Q: The target is malate dehydrogenase from Agaricomycetes, possibly a single domain: MYRFAITVLLALSAIATPIRNVGDPARHTLVVPAGLATPRGPASAILLGVGVQNYTCTEAGTYAAAGAVAELFDISNLDPRAFQTSQDVAMEAWTRTAEVRSANAVRRAIRGNIPNAGEHYFVTSPSGTGISPIWDQRSNDPRRNNPDAFVIGAKAGGIPAPTGPQDVDWLEISNVQGKLARTVYRTDTRGGPAPASCIPGSPVLSVKYTSKYWLFGSTL

The starting design is a 92-residue minibinder: GSEYEFMQSLYLGDDDDPDDPNASPLERQARQDKYLAFFNMFAYLGGKNGKQDPEAVRALAAMVKKVKDPKLKKQMLASLKKNNVDISAYLR

Predicted complex (target, then binder):
């Protein structure tokens, strides 16, 4: 006696896997103004920097740049509108907060997932003289315990901020050491310039700033 | 004073203890590297222009006094020497 097998083709919910493009660094495109080299390929990471630019007063009565210190937040997960305004929202929160670290104020102000993604600071240059910028993810997830998850760089180019002289320059930075990126761009800068003059002997001055940092060409 | 303390607080969080015995070897090395890099930046700033900033000197001395690891402390003292920063008034 023959049995008929009825194969019911389930109407598969092959309605595509939920779109995971929100916060994907490849979905955000850096368009640089004239004066900076066009980046090649998608960013490896896109970080929001929130911190200070440091200055020393020279004997000439002018401030000289002396490095920066900033917390870094991964903004690759932000939707396009939150991403575009992230430096402005963060700058307002950072300016208004009395807290010594920005993380709580920035997270309350920016809608979306912005995990801590390391630190930006300066180190003794690999040449042995002066100081060089570093972006360092060795102490933060997901790069924690990777000894190569940093990049020390050197300025390759710079332009005035398109928003005006109240904002520090946009920069292109080339890799000198580390595997976190081959090129770093500082863009969308807010704040950071020193006053026009100072009295020689004045202490170090720290000026609040925010910016995006686009990392390209990771070899981690 | 408050500029150096502000930058130290911004840069070195509660979880950045370079002497933490519970950190993994790789994490401890990363914390010591960060601590030393911050120290070196401040030593550079404190000695820049051939003039010692008294608040930088005091802050650097406090950092040296807090460190327990003798290898890290030796590196910090070498950095002060390289940058012509004298903390001897604060070593007591």
């Amino acid at each position: 006696m023959y049995r008929f097998a009825i194969t019911v083709l389930l109407a598969l919910s092959a309605i595509a896997t939920p779109i995971r493009n929100v916060g994907d660094p490849a979905r955000h495109t850096l368009v640089v103004p004239a004066g900076l080299a066009t980046p090649r390929g998608p960013a490896s990471a896109i970080l929001l920097g929130v911190g200070v630019q440091n200055y020393t007063c020279t004997e000439a009565g002018t401030y000289a740049a002396a490095g920066a210190v900033a917390e870094l937040f991964d903004i690759s997960n932000l939707d396009p509108r939150a991403f575009q305004t992230s430096q402005d929202v963060a700058m307002e929160a950072w300016t208004r907060t009395a807290e010594v670290r920005s993380a709580n104020a920035v997270r309350r102000a920016i809608r979306g997932n912005i995990p801590n993604a390391g630190e930006h600071y300066f180190v003794t240059s690999p040449s042995g003289t002066g100081i060089s910028p570093i972006w360092d993810q060795r102490s933060n997830d997901p790069r924690r315990n990777n000894p190569d998850a940093f990049v020390i760089g050197a300025k390759a180019g710079g332009i005035p901020a398109p928003t005006g002289p109240q904002d520090v320059d946009w920069l292109e930075i080339s890799n000198v050491q580390g595997k976190l990126a081959r090129t770093v761009y500082r863009t969308d800068t807010r704040g950071g310039p020193a006053p026009a003059s100072c009295i020689p002997g004045s202490p170090v001055l720290s000026v609040k700033y925010t910016s995006k940092y686009w990392l390209f060409g990771s070899t981690l | 004073g408050s500029e150096y303390e502000f930058m130290q607080s911004l840069y070195l969080g509660d979880d950045d203890d370079p002497d933490d015995p519970n950190a993994s070897p790789l994490e401890r090395q990363a914390r010591q590297d960060k601590y030393l890099a911050f120290f070196n930046m401040f030593a550079y700033l404190g000695g820049k222009n051939g003039k010692q900033d008294p608040e930088a000197v005091r802050a650097l001395a406090a950092m040296v006094k807090k460190v327990k690891d003798p290898k890290l402390k030796k590196q910090m003292l070498a950095s002060l020497k390289k940058n012509n920063v004298d903390i001897s008034a604060y070593l007591r």

How does it sit?

A: Its first helix rests on a largely nonpolar target patch including Val52, Val69 and Trp94. Its second forms salt bridges with target Arg144, Arg138 and Glu119, then runs past Tyr121, Ile131 and Ala66. All structures and outcomes here come from computation, not laboratory measurement.

Q: What does editing the binder with p.Gly13Ser + p.Leu45Met + p.Gly50Ile do?

A: Leu45 touches target Ala66 and Val204; neither loop glycine has a steady partner. Predicted binding is stronger, making this the working design. Met45 adds target Asn54, Ile50 reaches Glu59, and Ser13 stays free. Binder Met7 also gains target Val52. Extra packing may explain the gain, though no edit is isolated.

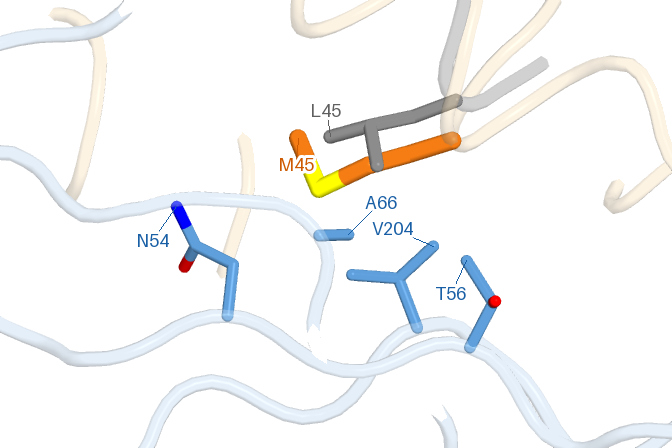
p.Leu45Met near target Asn54, Thr56, Ala66 and Val204, with the old side chain gray, the new orange and the target's residues blue. These views use one predicted model apiece and draw its polar contacts as dashes; some don't hold up in repeat predictions, and the text doesn't count them.

Q: And p.Glu3Pro + p.Met41Asn?

A: Glu3 touches target Leu205 and hydrogen-bonds to Ser206's backbone; Met41 lies against target Val69 and Phe122. This is expected to be a stronger binder, and both edits stay. Pro3 meets target Val204, while Asn41 makes only glancing contact. Binder Ser9 and Leu10 now engage target Arg101, suggesting the first helix settles more favorably.

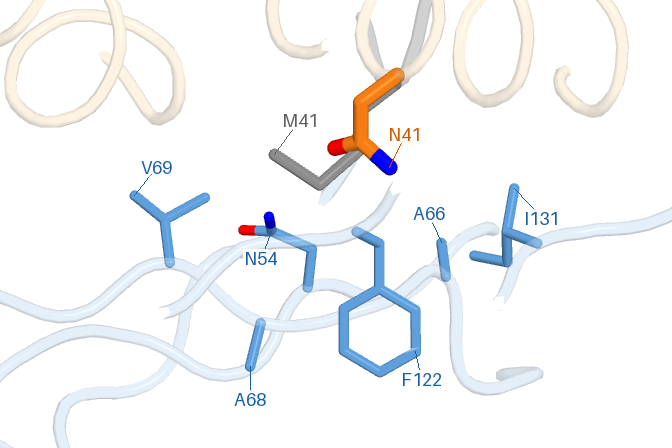
p.Met41Asn among target Ala66, Val69, Phe122 and Ile131.

Q: What about p.Met7Gln + p.Tyr44Phe?

A: Met7, in the first helix, touches target Asn54; Tyr44, in the second, touches target Ile131. Predicted binding is far weaker, so the working design stands. No reliable pose emerges, leaving contacts unable to explain the loss.

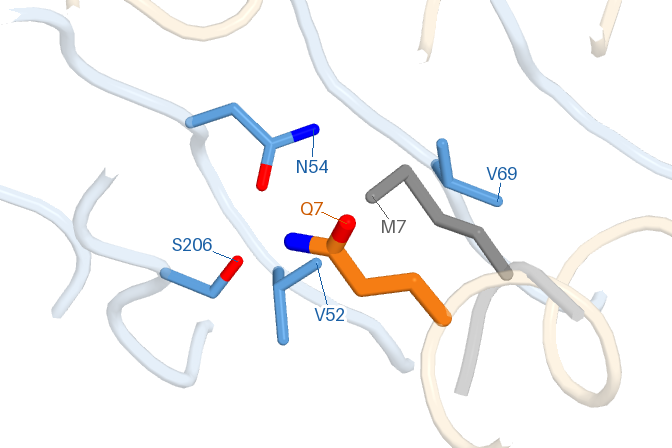
p.Met7Gln laid onto the earlier pose, near target Val52, Asn54, Val69 and Ser206.

Q: And p.Met7Gln alone?

A: Replacing methionine beside target Asn54 gives weaker predicted binding, and the edit is dropped. Gln7 touches target Val69 instead, while binder Ser9 and Leu10 lose target Arg101, which may be the cost.

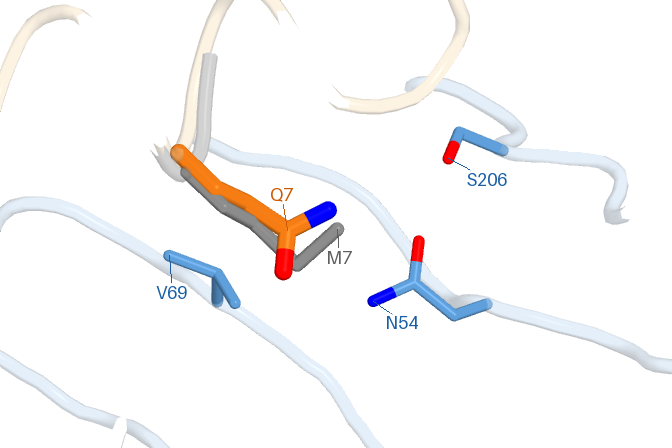
p.Met7Gln with target Asn54, Val69 and Ser206.

Q: How does p.Glu27Ala + p.Asp33Ala + p.Lys51His fare?

A: Glu27 and Asp33 pair with target Arg144 and Arg138; Lys51 grazes target Gly201. The variant is expected to be a weaker binder and is set aside. Both second-helix salt bridges vanish, as does binder Ser24's hydrogen bond to target Asn145, probably outweighing His51's closer contact with Gly201.

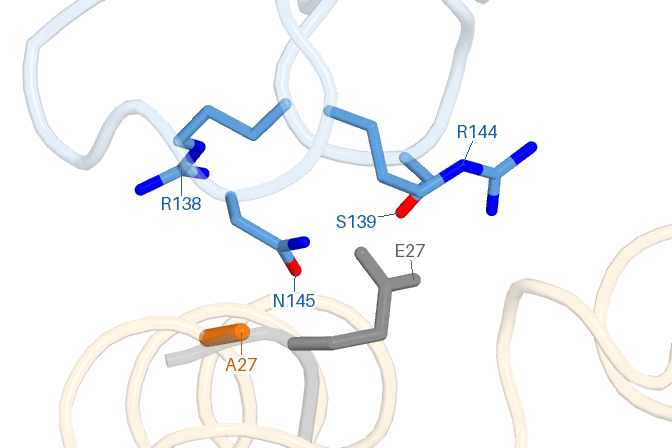
p.Glu27Ala beside target Arg138, Ser139, Arg144 and Asn145.

Q: What of p.Phe6Gln + p.Lys34Phe + p.Met45Asn?

A: Phe6 nestles against target Val69, Trp94 and Val100, Lys34 pairs with target Glu119, and Met45 covers target Asn54, Ala66 and Val204. Predicted binding is much weaker, and nothing is kept. The pose is uncertain; removing two nonpolar side chains and a salt bridge together plausibly costs too much.

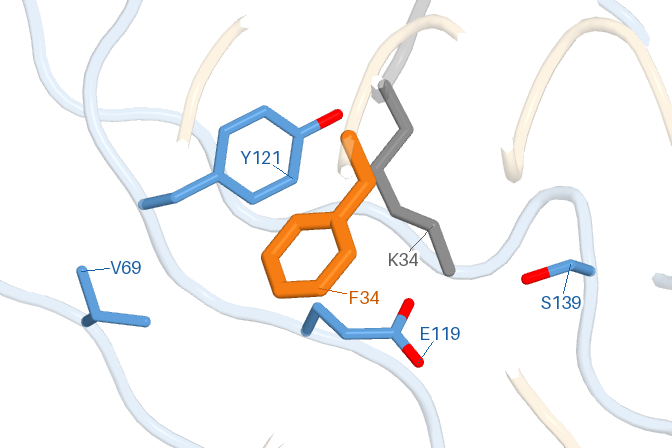
p.Lys34Phe near target Val69, Glu119, Tyr121 and Ser139.

Q: And the step with p.Met7Gln + p.Lys48Val?

A: Met7 touches target Asn54, and Lys48 brushes target Thr56. A far weaker binder is expected, so neither edit stays. Gln7 hydrogen-bonds to target Ser206, Val48 has no steady partner, and binder Pro3 and Leu10 lose contacts. Valine's poor fit in helices might contribute.

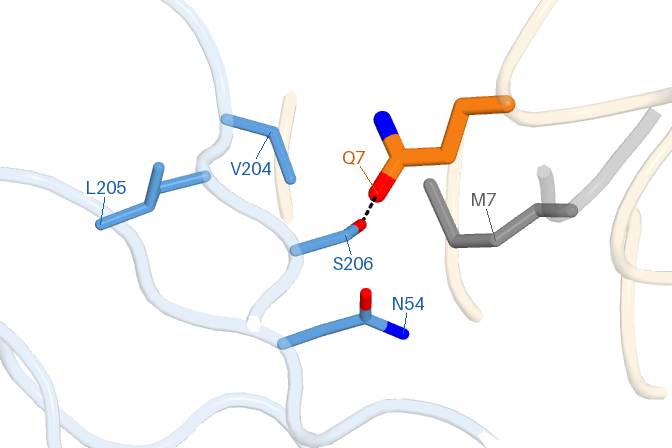
p.Met7Gln near target Asn54, Val204 and Ser206, with the old binder laid onto the new pose.

Q: What happens with p.Glu5Arg + p.Leu10Glu + p.Arg31Glu?

A: Glu5 skims target Val100, Leu10 rests against target Glu71 and Arg101, and Arg31 sits near the target's like-charged Arg144. Predicted binding is far weaker, and the edits are discarded. The binder sits differently, with none of the new residues in steady contact. Glu10 may be repelled by target Glu71.

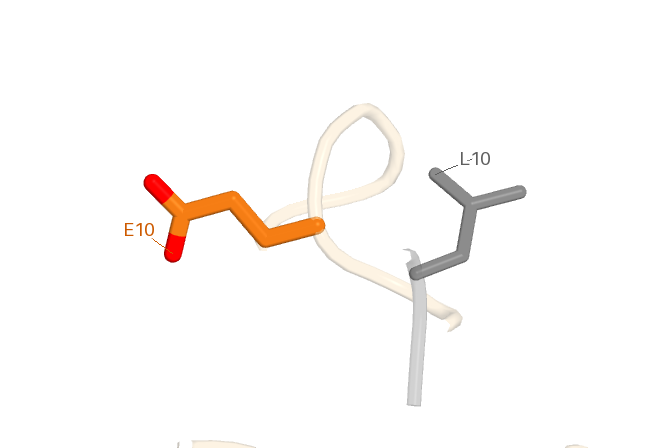
p.Leu10Glu, with the old binder laid onto the new pose and no target residue close enough to draw.

Q: And p.Arg92Gln?

A: Arg92 ends the binder without a lasting target contact. Predicted binding is about the same, so arginine remains. Gln92 is equally unengaged, which probably explains this, although binder Pro3 loses target Val204.

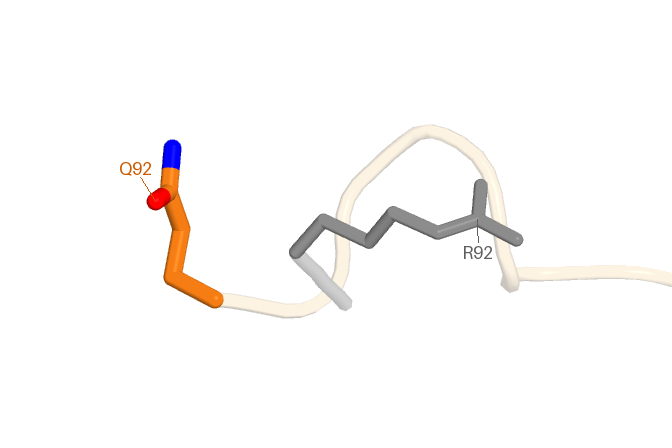
p.Arg92Gln, with the old binder laid onto the new pose and no target residue nearby.

Q: How about p.Ile50His + p.Asp53Val + p.Lys82Leu?

A: Ile50 lies against target Glu59, Pro200 and Gly201. Asp53 grazes target Pro203 and Val204, and Lys82 grazes target Gly128. This is expected to be a much weaker binder and is not retained. Without a dependable pose, the cause is unresolved.

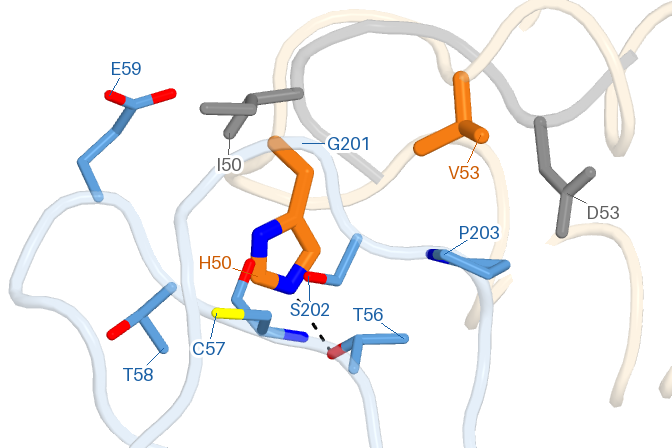
p.Ile50His + p.Asp53Val near target Glu59, Gly201 and Pro203.

Q: What does p.Tyr44Phe do alone?

A: Tyr44 leans on target Ile131. Predicted binding is far weaker, so tyrosine stays. Phe44 still meets Ile131, but binder Ser9 and Leu10 lose target Arg101, and binder Phe38 loses target Tyr121. The hydroxyl seems important, though local contacts do not show why.

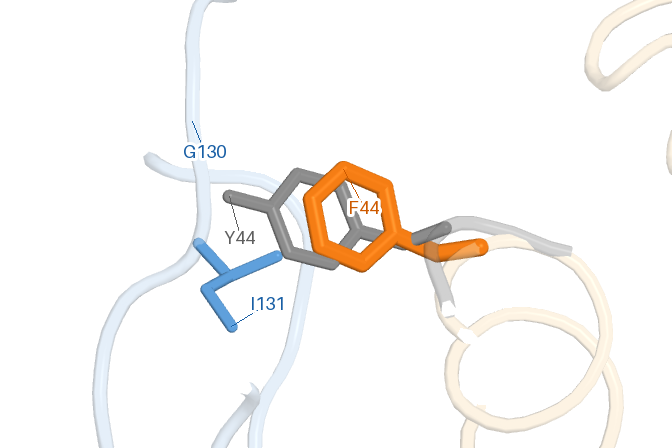
p.Tyr44Phe beside target Gly130 and Ile131.

Q: And p.Met7Gln + p.Glu27Leu + p.Asp69Ser?

A: Met7 touches target Asn54, Glu27 bonds with target Arg144 and Asn145, and Asp69 has no steady partner. Predicted binding is stronger, and all three enter the working design. Gln7 meets target Val69, Leu27 lies along target Ser139 and Arg144, and Ser69 remains free. Binder Asn41 gains a hydrogen bond to target Ala66's backbone. Since Gln7 alone is unfavorable, its companions probably matter; leucine may replace the salt bridge with packing that alanine cannot supply.

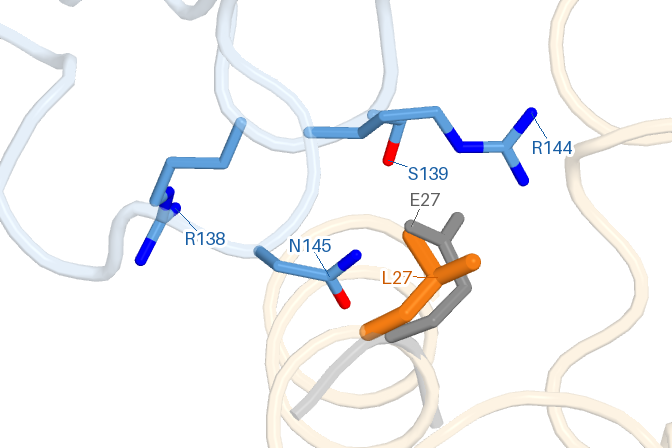
p.Glu27Leu among target Arg138, Ser139, Arg144 and Asn145.

Q: What about p.Phe42Ile?

A: Phe42, in the second helix, makes no steady target contact. The result is expected to be a stronger binder and is carried forward. Ile42 makes none either, but binder Phe38 gains target Val69, suggesting an indirect effect through the binder's own packing.

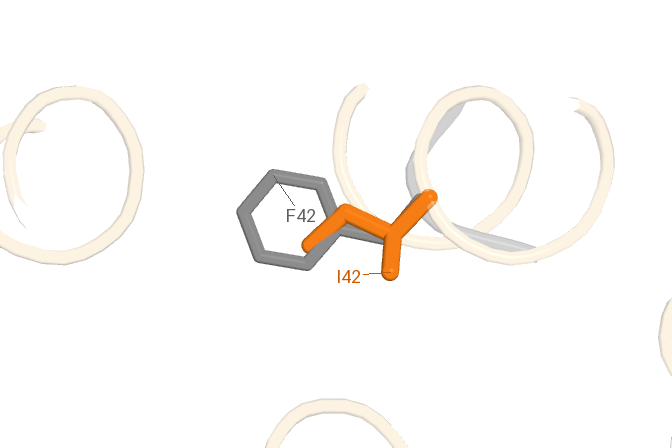
p.Phe42Ile, with no target residue close enough to draw.

Q: And p.Ser9Tyr + p.Leu10Arg + p.Ile50Phe?

A: Ser9 hydrogen-bonds to target Arg101, Leu10 touches target Glu71 and Arg101, and Ile50 meets target Gly201. Predicted binding is weaker, leaving the working design unchanged. The pose shifts: Tyr9 disengages, Arg10 moves to target Val100, and Phe50 adds target Glu59. Binder Pro3 and Tyr4 lose their hold. Bulk and positive charge beside target Arg101 may displace the first helix.

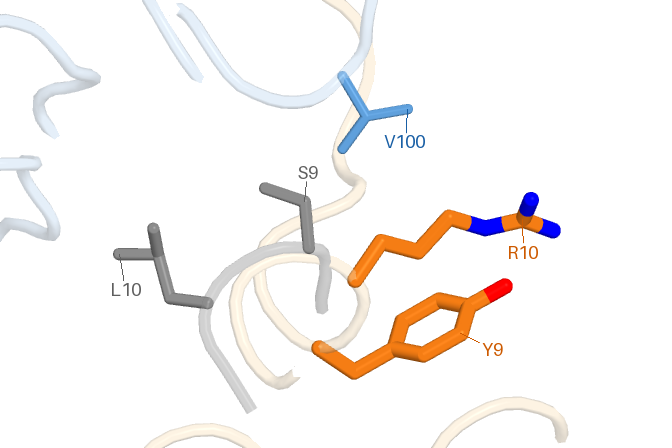
p.Ser9Tyr + p.Leu10Arg near target Val100, with the old binder laid onto the new pose.

Q: How does p.Leu10Gln fare?

A: Leu10 rests on target Glu71 and Arg101. A weaker binder is expected, so leucine stays. Gln10 only brushes those residues and target Val69 and Glu119. Leucine likely fits the carbon stems of the charged side chains better than a polar amide does.

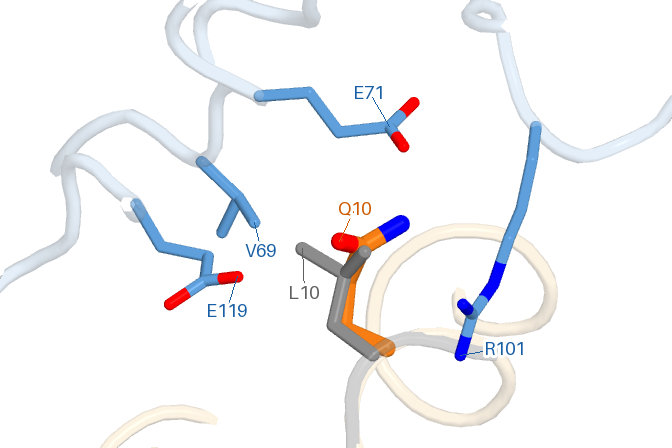
p.Leu10Gln among target Val69, Glu71, Arg101 and Glu119.

Q: And p.Asn49Ser?

A: Asn49 sits in a loop without a steady target partner. Predicted binding is essentially unchanged, and asparagine is kept. Ser49 also finds no partner, so the swap probably matters little.

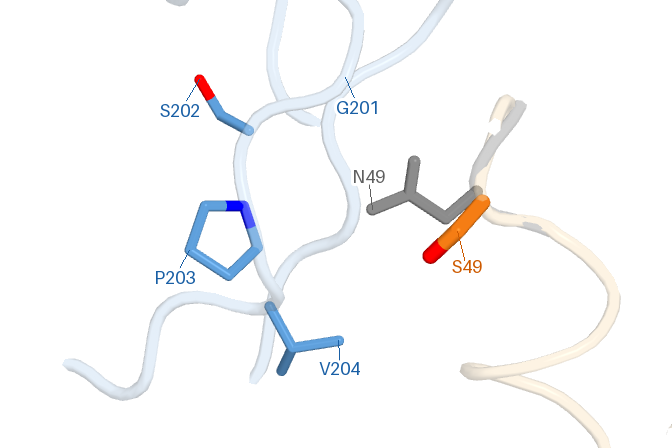
p.Asn49Ser near target Gly201, Ser202, Pro203 and Val204.

Q: Which design is best overall?

A: The one carrying p.Glu3Pro + p.Met7Gln + p.Gly13Ser + p.Glu27Leu + p.Met41Asn + p.Phe42Ile + p.Leu45Met + p.Gly50Ile + p.Asp69Ser. Its interface is confidently modelled, and it is expected to be a far stronger binder than the start.

Its sequence is: GSPYEFQQSLYLSDDDDPDDPNASPLLRQARQDKYLAFFNNIAYMGGKNIKQDPEAVRALAAMVKKVKSPKLKKQMLASLKKNNVDISAYLR

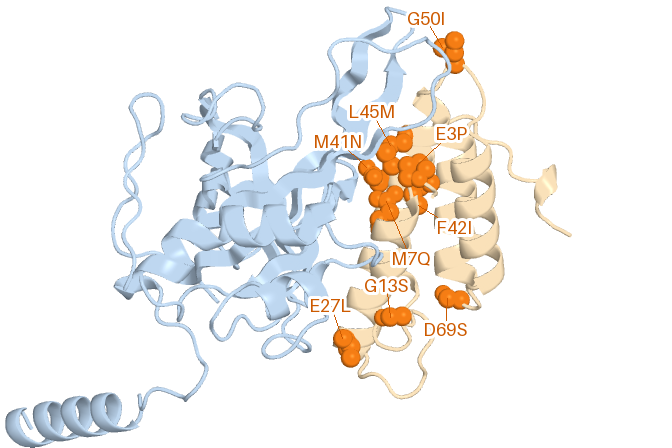
The whole final complex, target pale blue and binder pale orange, with side chains that differ from the start as orange spheres.

Q: What does this target want from a binder?

A: In the first helix, the predictions favor leucine at binder position 10, against target Glu71 and Arg101. The best design also has a small hydrogen-bonding Ser9 for that arginine, an aromatic Phe6 by target Val69 and Trp94, and the rings of Pro3 and Tyr4 on target Val204.

Further along, they favor Tyr44, hydroxyl included, beside target Ile131, and isoleucine over phenylalanine at binder position 42. Combined edits give less direct support for nonpolar Leu27 on target Arg144, Met45 on Ala66 and Val204, and Ile50 on Gly201. The same goes for the binder's polar pairings: Asp33 with target Arg138, Lys34 with Glu119, and Asn41 with Ala66's backbone.

They disfavor phenylalanine at binder position 44, polar or charged residues at 10, and removing salt bridges without replacement packing. Losing contact with target Arg101 repeatedly accompanies weaker predicted binding, even when the edit lies elsewhere.